Client: The target is the LPS export ABC transporter periplasmic protein LptC, from a Rhodothermaceae bacterium: MISQADSDLDESLPRLRISADHVQWVGESDTTIQHLQGLEKKVEVVIHDSTGAFSALLKADHVIYYKDEEYFIAEGGVLIETDDDRTLATERIGWWERDQLLRTDEFVHITTPEEIVSGMGLEATEDLSTYQIGRFRAEIMIDQ

My starting nanobody is: EVQLVESGGGLVQAGGSLRLSCVASGITLEGALLAWYRQPPGNERDWVATIKGGLTDYADSVKGRFTVSRDNAKNTLYLQMNSLEPEDTATYYCWDIVNDIWGQGTLVTVSS

Here is the predicted structure of the unmutated complex.
């Protein structure tokens, strides 16, 4: 059981540094799903850009990493803060790390130095340089 | 430690007004990203308003009736609620979004 920064995870995800109070693997062999939990402190994921510079910090109560799908779910008080004063707050968000894309059907708060925007549903780049609030299927846009 | 304490809730007739307060300790509210939410009986929490610096935003259902503001000297967030309707009945919570700290809530009941 690994309680802090997973070295195997760091090697497969060179852009990320991850800190969690507790890490649990799910699966029989070559564990492919990792549950990262913040018990006293939130899980923190530091994201670097292609030059190695700090790009964003993600915090959440619980982060699930699906290694085979190259996909993360962050849930529980999710906060993303970028190096240029953009923030995203939501309760649950999906993150395709390779594509640098974020998506959620949940309510979101986005702030920039120029505006505050809130609404249901989001698709955005992980640095929040582009974002679109709104649900992507007509039926789901009515659902909470 | 950061703590948020709401007050000012109560029973009011439809068309009336109330002002809610959220007093912070352990953090300076100036510049903070803060929100009001409400939870109607038997329902999930709904967003009401957000403030950061001089920027504010409101749910459509309360625009023109509710005003969020902050008194930095008192380290207090306010929600002025006018033209109250029975549908505004809920427990109101303040939230410090970045620190992820919620108050315990204050009940507002609007009678017809």
């Amino acid at each position: 059981m690994i309680s802090q920064a997973d070295s195997d995870l760091d090697e497969s995800l060179p852009r990320l540094r991850i800190s969690a109070d507790h890490v649990q693997w799910v699966g029989e062999s070559d564990t492919t799903i990792q549950h990262l939990q913040g018990l006293e402190k939130k899980v923190e994921v530091v994201i670097h850009d292609s030059t190695g510079a700090f790009s964003a910090l993600l915090k959440a109560d619980h982060v699930i990493y699906y290694k085979d799908e190259e996909y993360f779910i962050a849930e529980g008080g999710v906060l993303i803060e970028t190096d240029d004063d953009r923030t995203l707050a939501t309760e649950r968000i999906g993150w395709w790390e390779r594509d640098q894309l974020l998506r959620t059907d949940e309510f979101v708060h986005i702030t920039t130095p120029e505006e505050i925007v809130s609404g249901m549903g989001l698709e955005a780049t992980e640095d929040l340089s582009t974002y679109q609030i709104g649900r992507f299927r007509a039926e789901i846009m009515i659902d909470q | 430690e950061v703590q948020l304490v709401e007050s000012g809730g109560g029973l009011v007739q439809a068309g009336g007004s109330l002002r809610l307060s959220c007093v912070a300790s352990g953090i300076t509210l100036e510049g903070a990203l803060l929100a009001w939410y409400r939870q109607p009986p038997g329902n999930e929490r709904d967003w009401v308003a957000t403030i950061k610096g001089g920027l504010t935003d409101y749910a459509d259902s309360v625009k023109g009736r509710f005003t969020v503001s902050r008194d930095n000297a008192k380290n207090t967030l306010y929600l002025q609620m006018n033209s109250l309707e029975p549908e505004d009945t809920a427990t109101y919570y303040c939230w410090d979004i970045v620190n992820d700290i919620w108050g315990q809530g204050t009940l507002v009941t609007v009678s017809s």

Where does it sit?

Consultant: Mainly on target strands carrying L79, F107, H109, T111 and E115 to S118, with K42 in a loop. Numbering runs sequentially along each chain, without an antibody scheme. Structures and outcomes here are all computed, not measured.

Client: What does I to Y at position 97 do?

Consultant: Predicted affinity decreases sharply. I97, in CDR3, packs against the target's H109, whereas the tyrosine variant has no reliable pose. The ring may be too bulky there. The starting design remains our reference, the best so far.

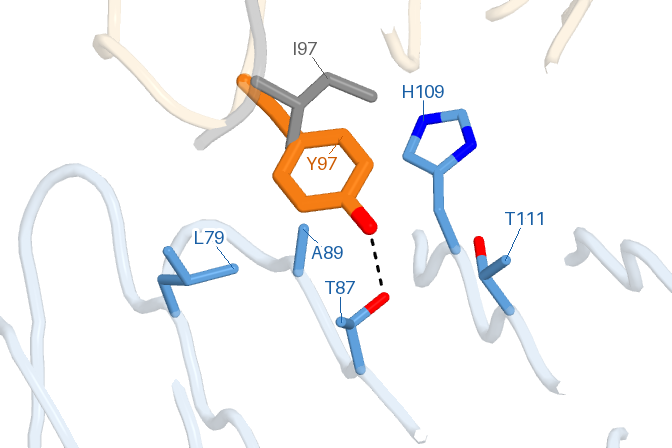
I to Y at position 97 near target H109, with the old side chain gray, the new one orange and target residues blue. In every panel, a dashed line is a polar contact in that particular model; the discussion ignores those that don't recur across predictions.

Client: And K to L at position 52, with I to N at position 97?

Consultant: That is a far poorer predicted binder. K52, in CDR2, only grazes target T111 and I116, while I97 lies against H109. No dependable pose emerges. Losing nonpolar contact at 97 could matter, but the two effects are inseparable.

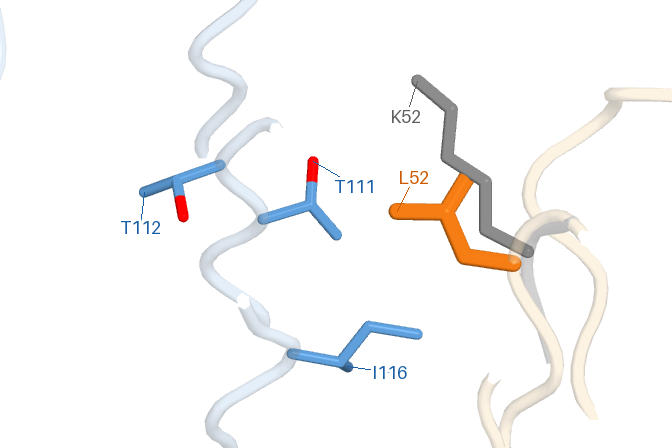
K to L at position 52, overlaid on the earlier pose near target T111 and I116.

Client: What about T to P at position 50 and L to Y at position 55?

Consultant: The pair is predicted to weaken binding greatly. Both original CDR2 residues rest on target I116, and L55 also meets E115. The variant cannot be placed with confidence. Proline might distort the backbone, or tyrosine might crowd the strand.

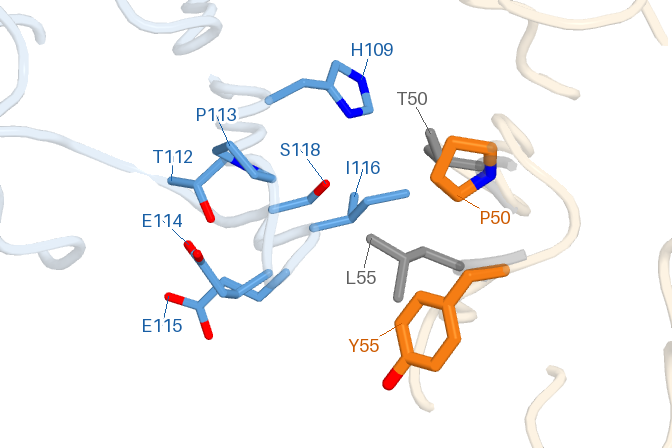
T to P at position 50 and L to Y at position 55, overlaid on the earlier pose near target E115 and I116.

Client: Suppose we take T to N at position 50 and D to L at position 57?

Consultant: This is predicted to be deleterious. T50 and D57 of CDR2 both touch target I116. Leucine might seem a natural partner for isoleucine, yet the pose becomes uncertain, and either replacement could be responsible.

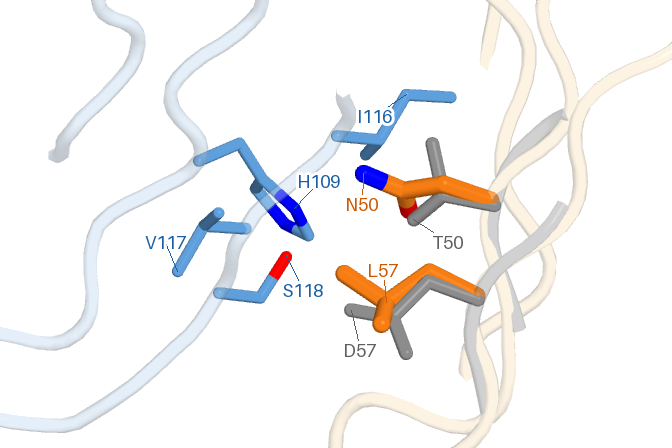
T to N at position 50 and D to L at position 57, overlaid on the earlier pose near target I116 and S118.

Client: How about D to E at position 57 alone?

Consultant: Predicted affinity decreases. Aspartate fits against target I116, but glutamate yields no trustworthy pose. Since the charge is unchanged, side-chain length probably matters.

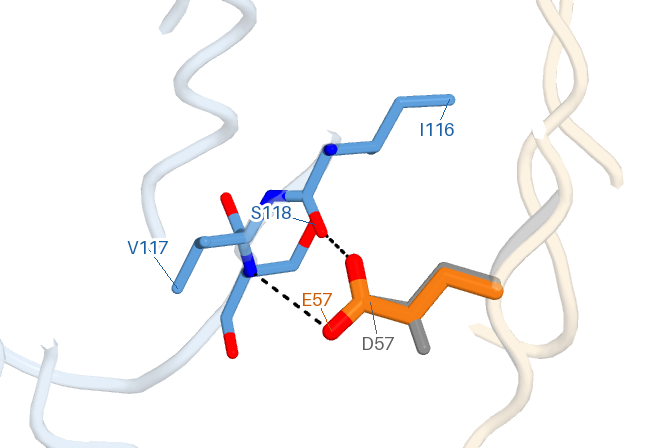
D to E at position 57, near target I116, V117 and S118.

Client: And L to Q at position 55?

Consultant: It is predicted to bind more weakly. Leucine's packing on target E115 and I116 gives way to an unsettled pose. A polar amide presumably covers this patch less well than a branched hydrocarbon.

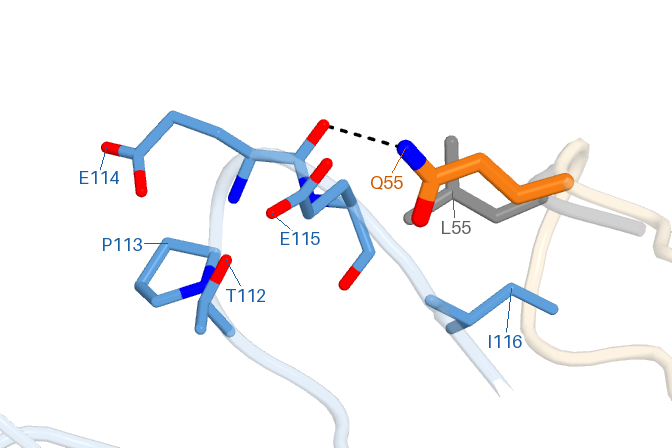
L to Q at position 55, near target E115 and I116.

Client: What happens with T to Y at position 50 and I to L at position 97?

Consultant: Predicted affinity falls steeply. The originals contact target I116 and H109, respectively, and the variant has no convincing placement. Tyrosine adds considerable bulk and leucine moves a branch point, though this round cannot say which matters.

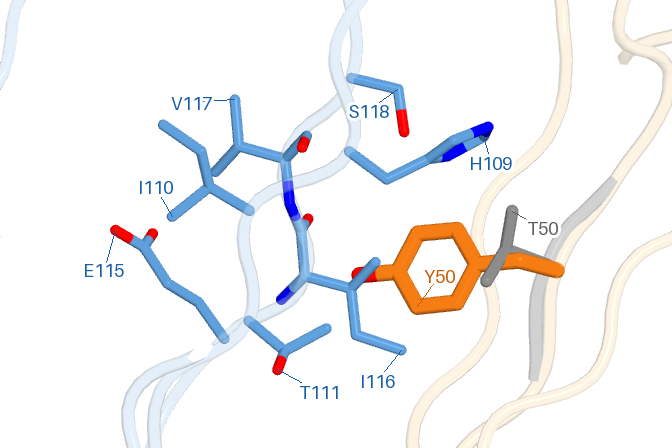
T to Y at position 50, overlaid on the earlier pose near target H109 and I116.

Client: What of L to F at position 55?

Consultant: Phenylalanine gives a poorer predicted binder, with no reliable pose. Taken with glutamine, this suggests that target E115 and I116 suit leucine's shape as well as its hydrophobicity.

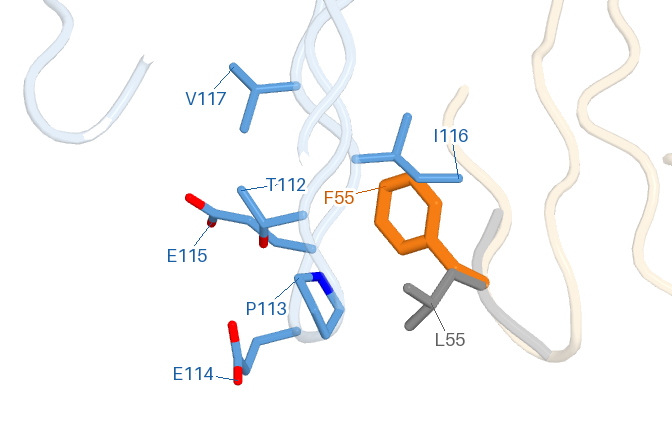
L to F at position 55, overlaid on the earlier pose near target E115 and I116.

Client: And D to N at position 100?

Consultant: That replacement is predicted to weaken binding. D100, in CDR3, forms a salt bridge with target K42, while also lying near the target's like-charged D61. With neutral asparagine the pose is uncertain, so the attraction seems to outweigh the repulsion.

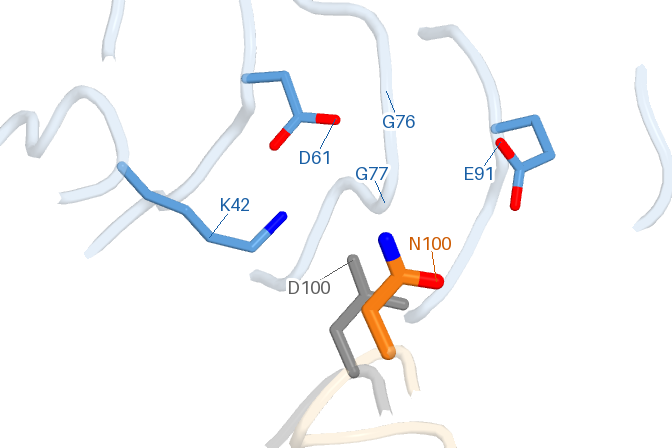
D to N at position 100, near target K42 and D61.

Client: What about G to R at position 54 with V to L at position 98?

Consultant: Predicted affinity increases. In CDR3, V98 packs against target L79, and the longer leucine reaches T87 too. Position 54, in CDR2, makes no lasting target contact either way. The extra packing may help, but neither replacement is isolated. Both enter the reference.

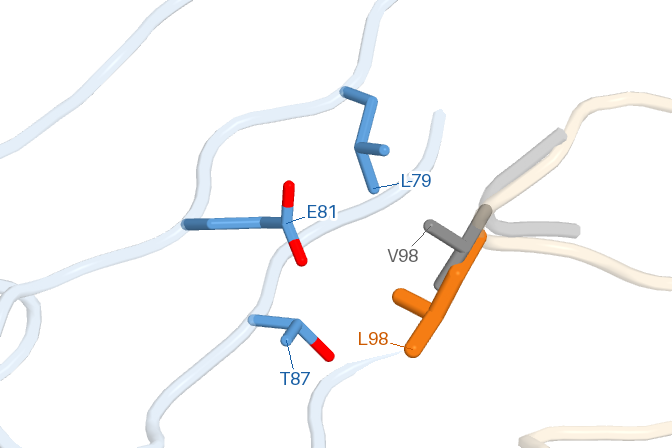
V to L at position 98, near target L79 and T87.

Client: From there, T to R at position 50 and T to A at position 56?

Consultant: Together they are predicted to be strongly deleterious. T50 sits against target I116, which T56, also in CDR2, merely brushes. The variant lacks a dependable pose. A long, charged arginine may fit poorly there, although alanine could contribute.

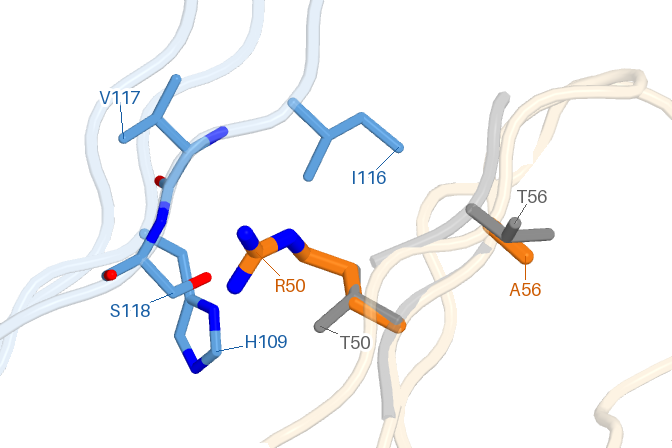
T to R at position 50 and T to A at position 56, overlaid on the earlier pose near target H109 and I116.

Client: And I to L at position 51 with D to Y at position 57?

Consultant: This variant is predicted to bind more weakly. Tyrosine keeps aspartate's contact with target I116, while CDR2 position 51 loses its faint one. The pose also shifts: framework W47 trades target F107 and S118 for I116, and binder L55 leaves E115. Binder Y37 and W95 gain target F107 and A89, respectively, apparently without compensating.

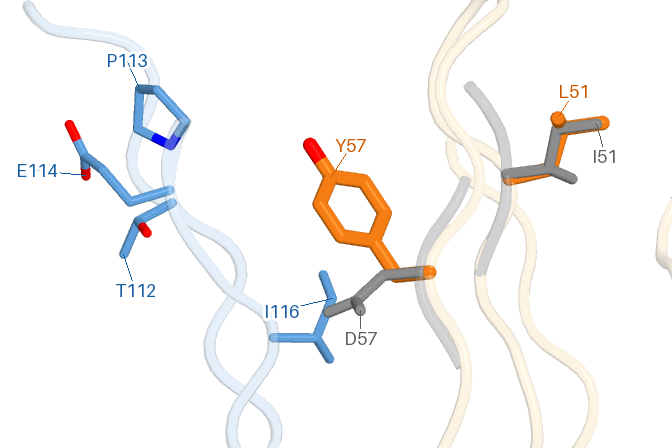
D to Y at position 57 and I to L at position 51 near target I116, with the old binder overlaid on the new pose.

Client: What does L to F at position 33 do?

Consultant: It is predicted to strengthen binding. This CDR1 leucine packs only against target T111, whereas phenylalanine spans T87, H109, T111 and I116. Binder T50 also gains target H109, though L98 loses T87. The broad ring probably fills space between the strands' side chains. F33 joins the reference.

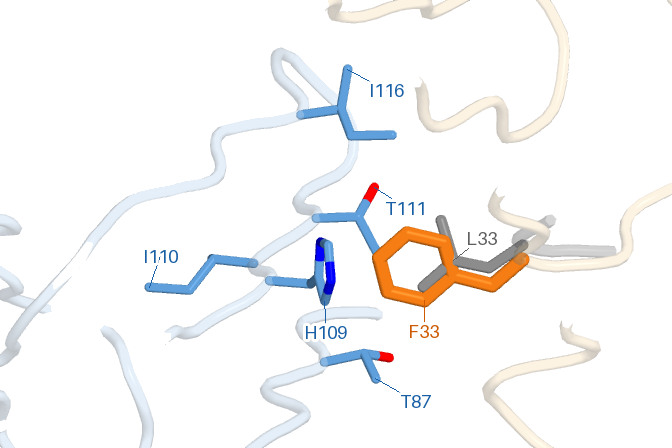
L to F at position 33, near target T87, H109, T111 and I116.

Client: And G to K at position 53?

Consultant: That is predicted to be neutral. This CDR2 glycine has no steady contact, and lysine only skims target D85, while binder D57 picks up packing on target I116. Opposite charges meeting so loosely seem to add little. The reference keeps glycine.

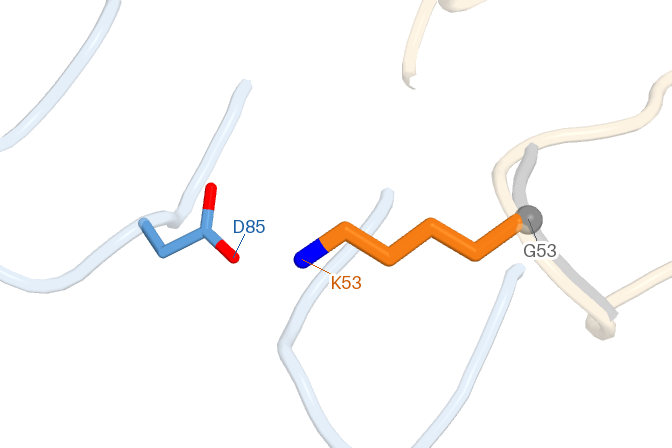
G to K at position 53, near target D85.

Client: What about F to L at position 33 with L to W at position 55?

Consultant: The result is a much poorer predicted binder. The reference has F33's broad contact and L55 against target E114, E115 and I116; the variant has no secure pose. Giving up the ring probably costs something, but an otherwise identical design with L33 and L55 has a defined pose, which implicates tryptophan too.

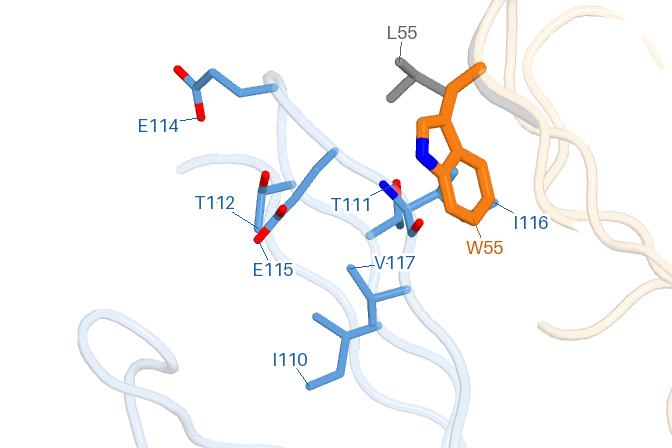
L to W at position 55, overlaid on the earlier pose near target E114, E115 and I116.

Client: And I to N at position 51 with L to V at position 98?

Consultant: The combination is predicted to be beneficial. Position 51 still only grazes target I116, and valine, like leucine, packs on L79. Binder F33 gains target I110 and D57 gains I116, while D100 loses packing on K42 but keeps the salt bridge. The replaced residues' own contacts do not explain the gain. Both replacements carry forward.

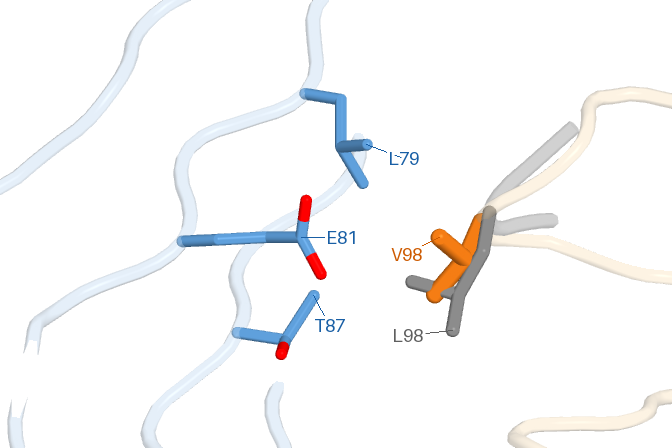
L to V at position 98, near target L79 and T87.

Client: Which design is best overall?

Consultant: This latest one, a far better predicted binder than the start, with a confidently modelled interface. It carries F33, N51 and R54, with position 98 back to valine: EVQLVESGGGLVQAGGSLRLSCVASGITLEGAFLAWYRQPPGNERDWVATNKGRLTDYADSVKGRFTVSRDNAKNTLYLQMNSLEPEDTATYYCWDIVNDIWGQGTLVTVSS

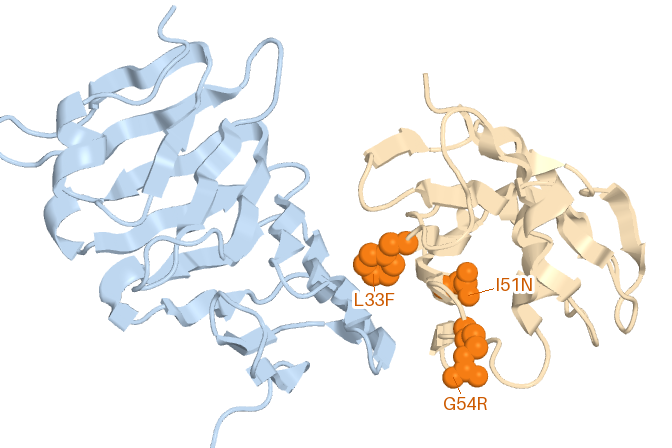
The whole final complex, with the target pale blue, the binder pale orange and side chains that differ from the start as orange spheres.

Client: So what does this target want from a binder?

Consultant: The predictions favor covering the strand surface around target H109, T111 and I116, with phenylalanine at binder position 33, the only replacement predicted to help on its own. Binder Y37 hydrogen-bonds to H109, and W47, T50, W95 and I97 pack against it. Leucine suits position 55, along target E114 to I116, and valine or leucine at 98 covers L79.

Polar contacts complete the interface: binder D100 pairs with target K42, K52 pairs with D85, and D57 hydrogen-bonds to the backbone of S118.

The predictions argue against aromatic or polar replacements at 55, tyrosine at 97, lengthening D57 and neutralizing D100. Threonine is the safest choice at 50, although its alternatives all come paired with other replacements.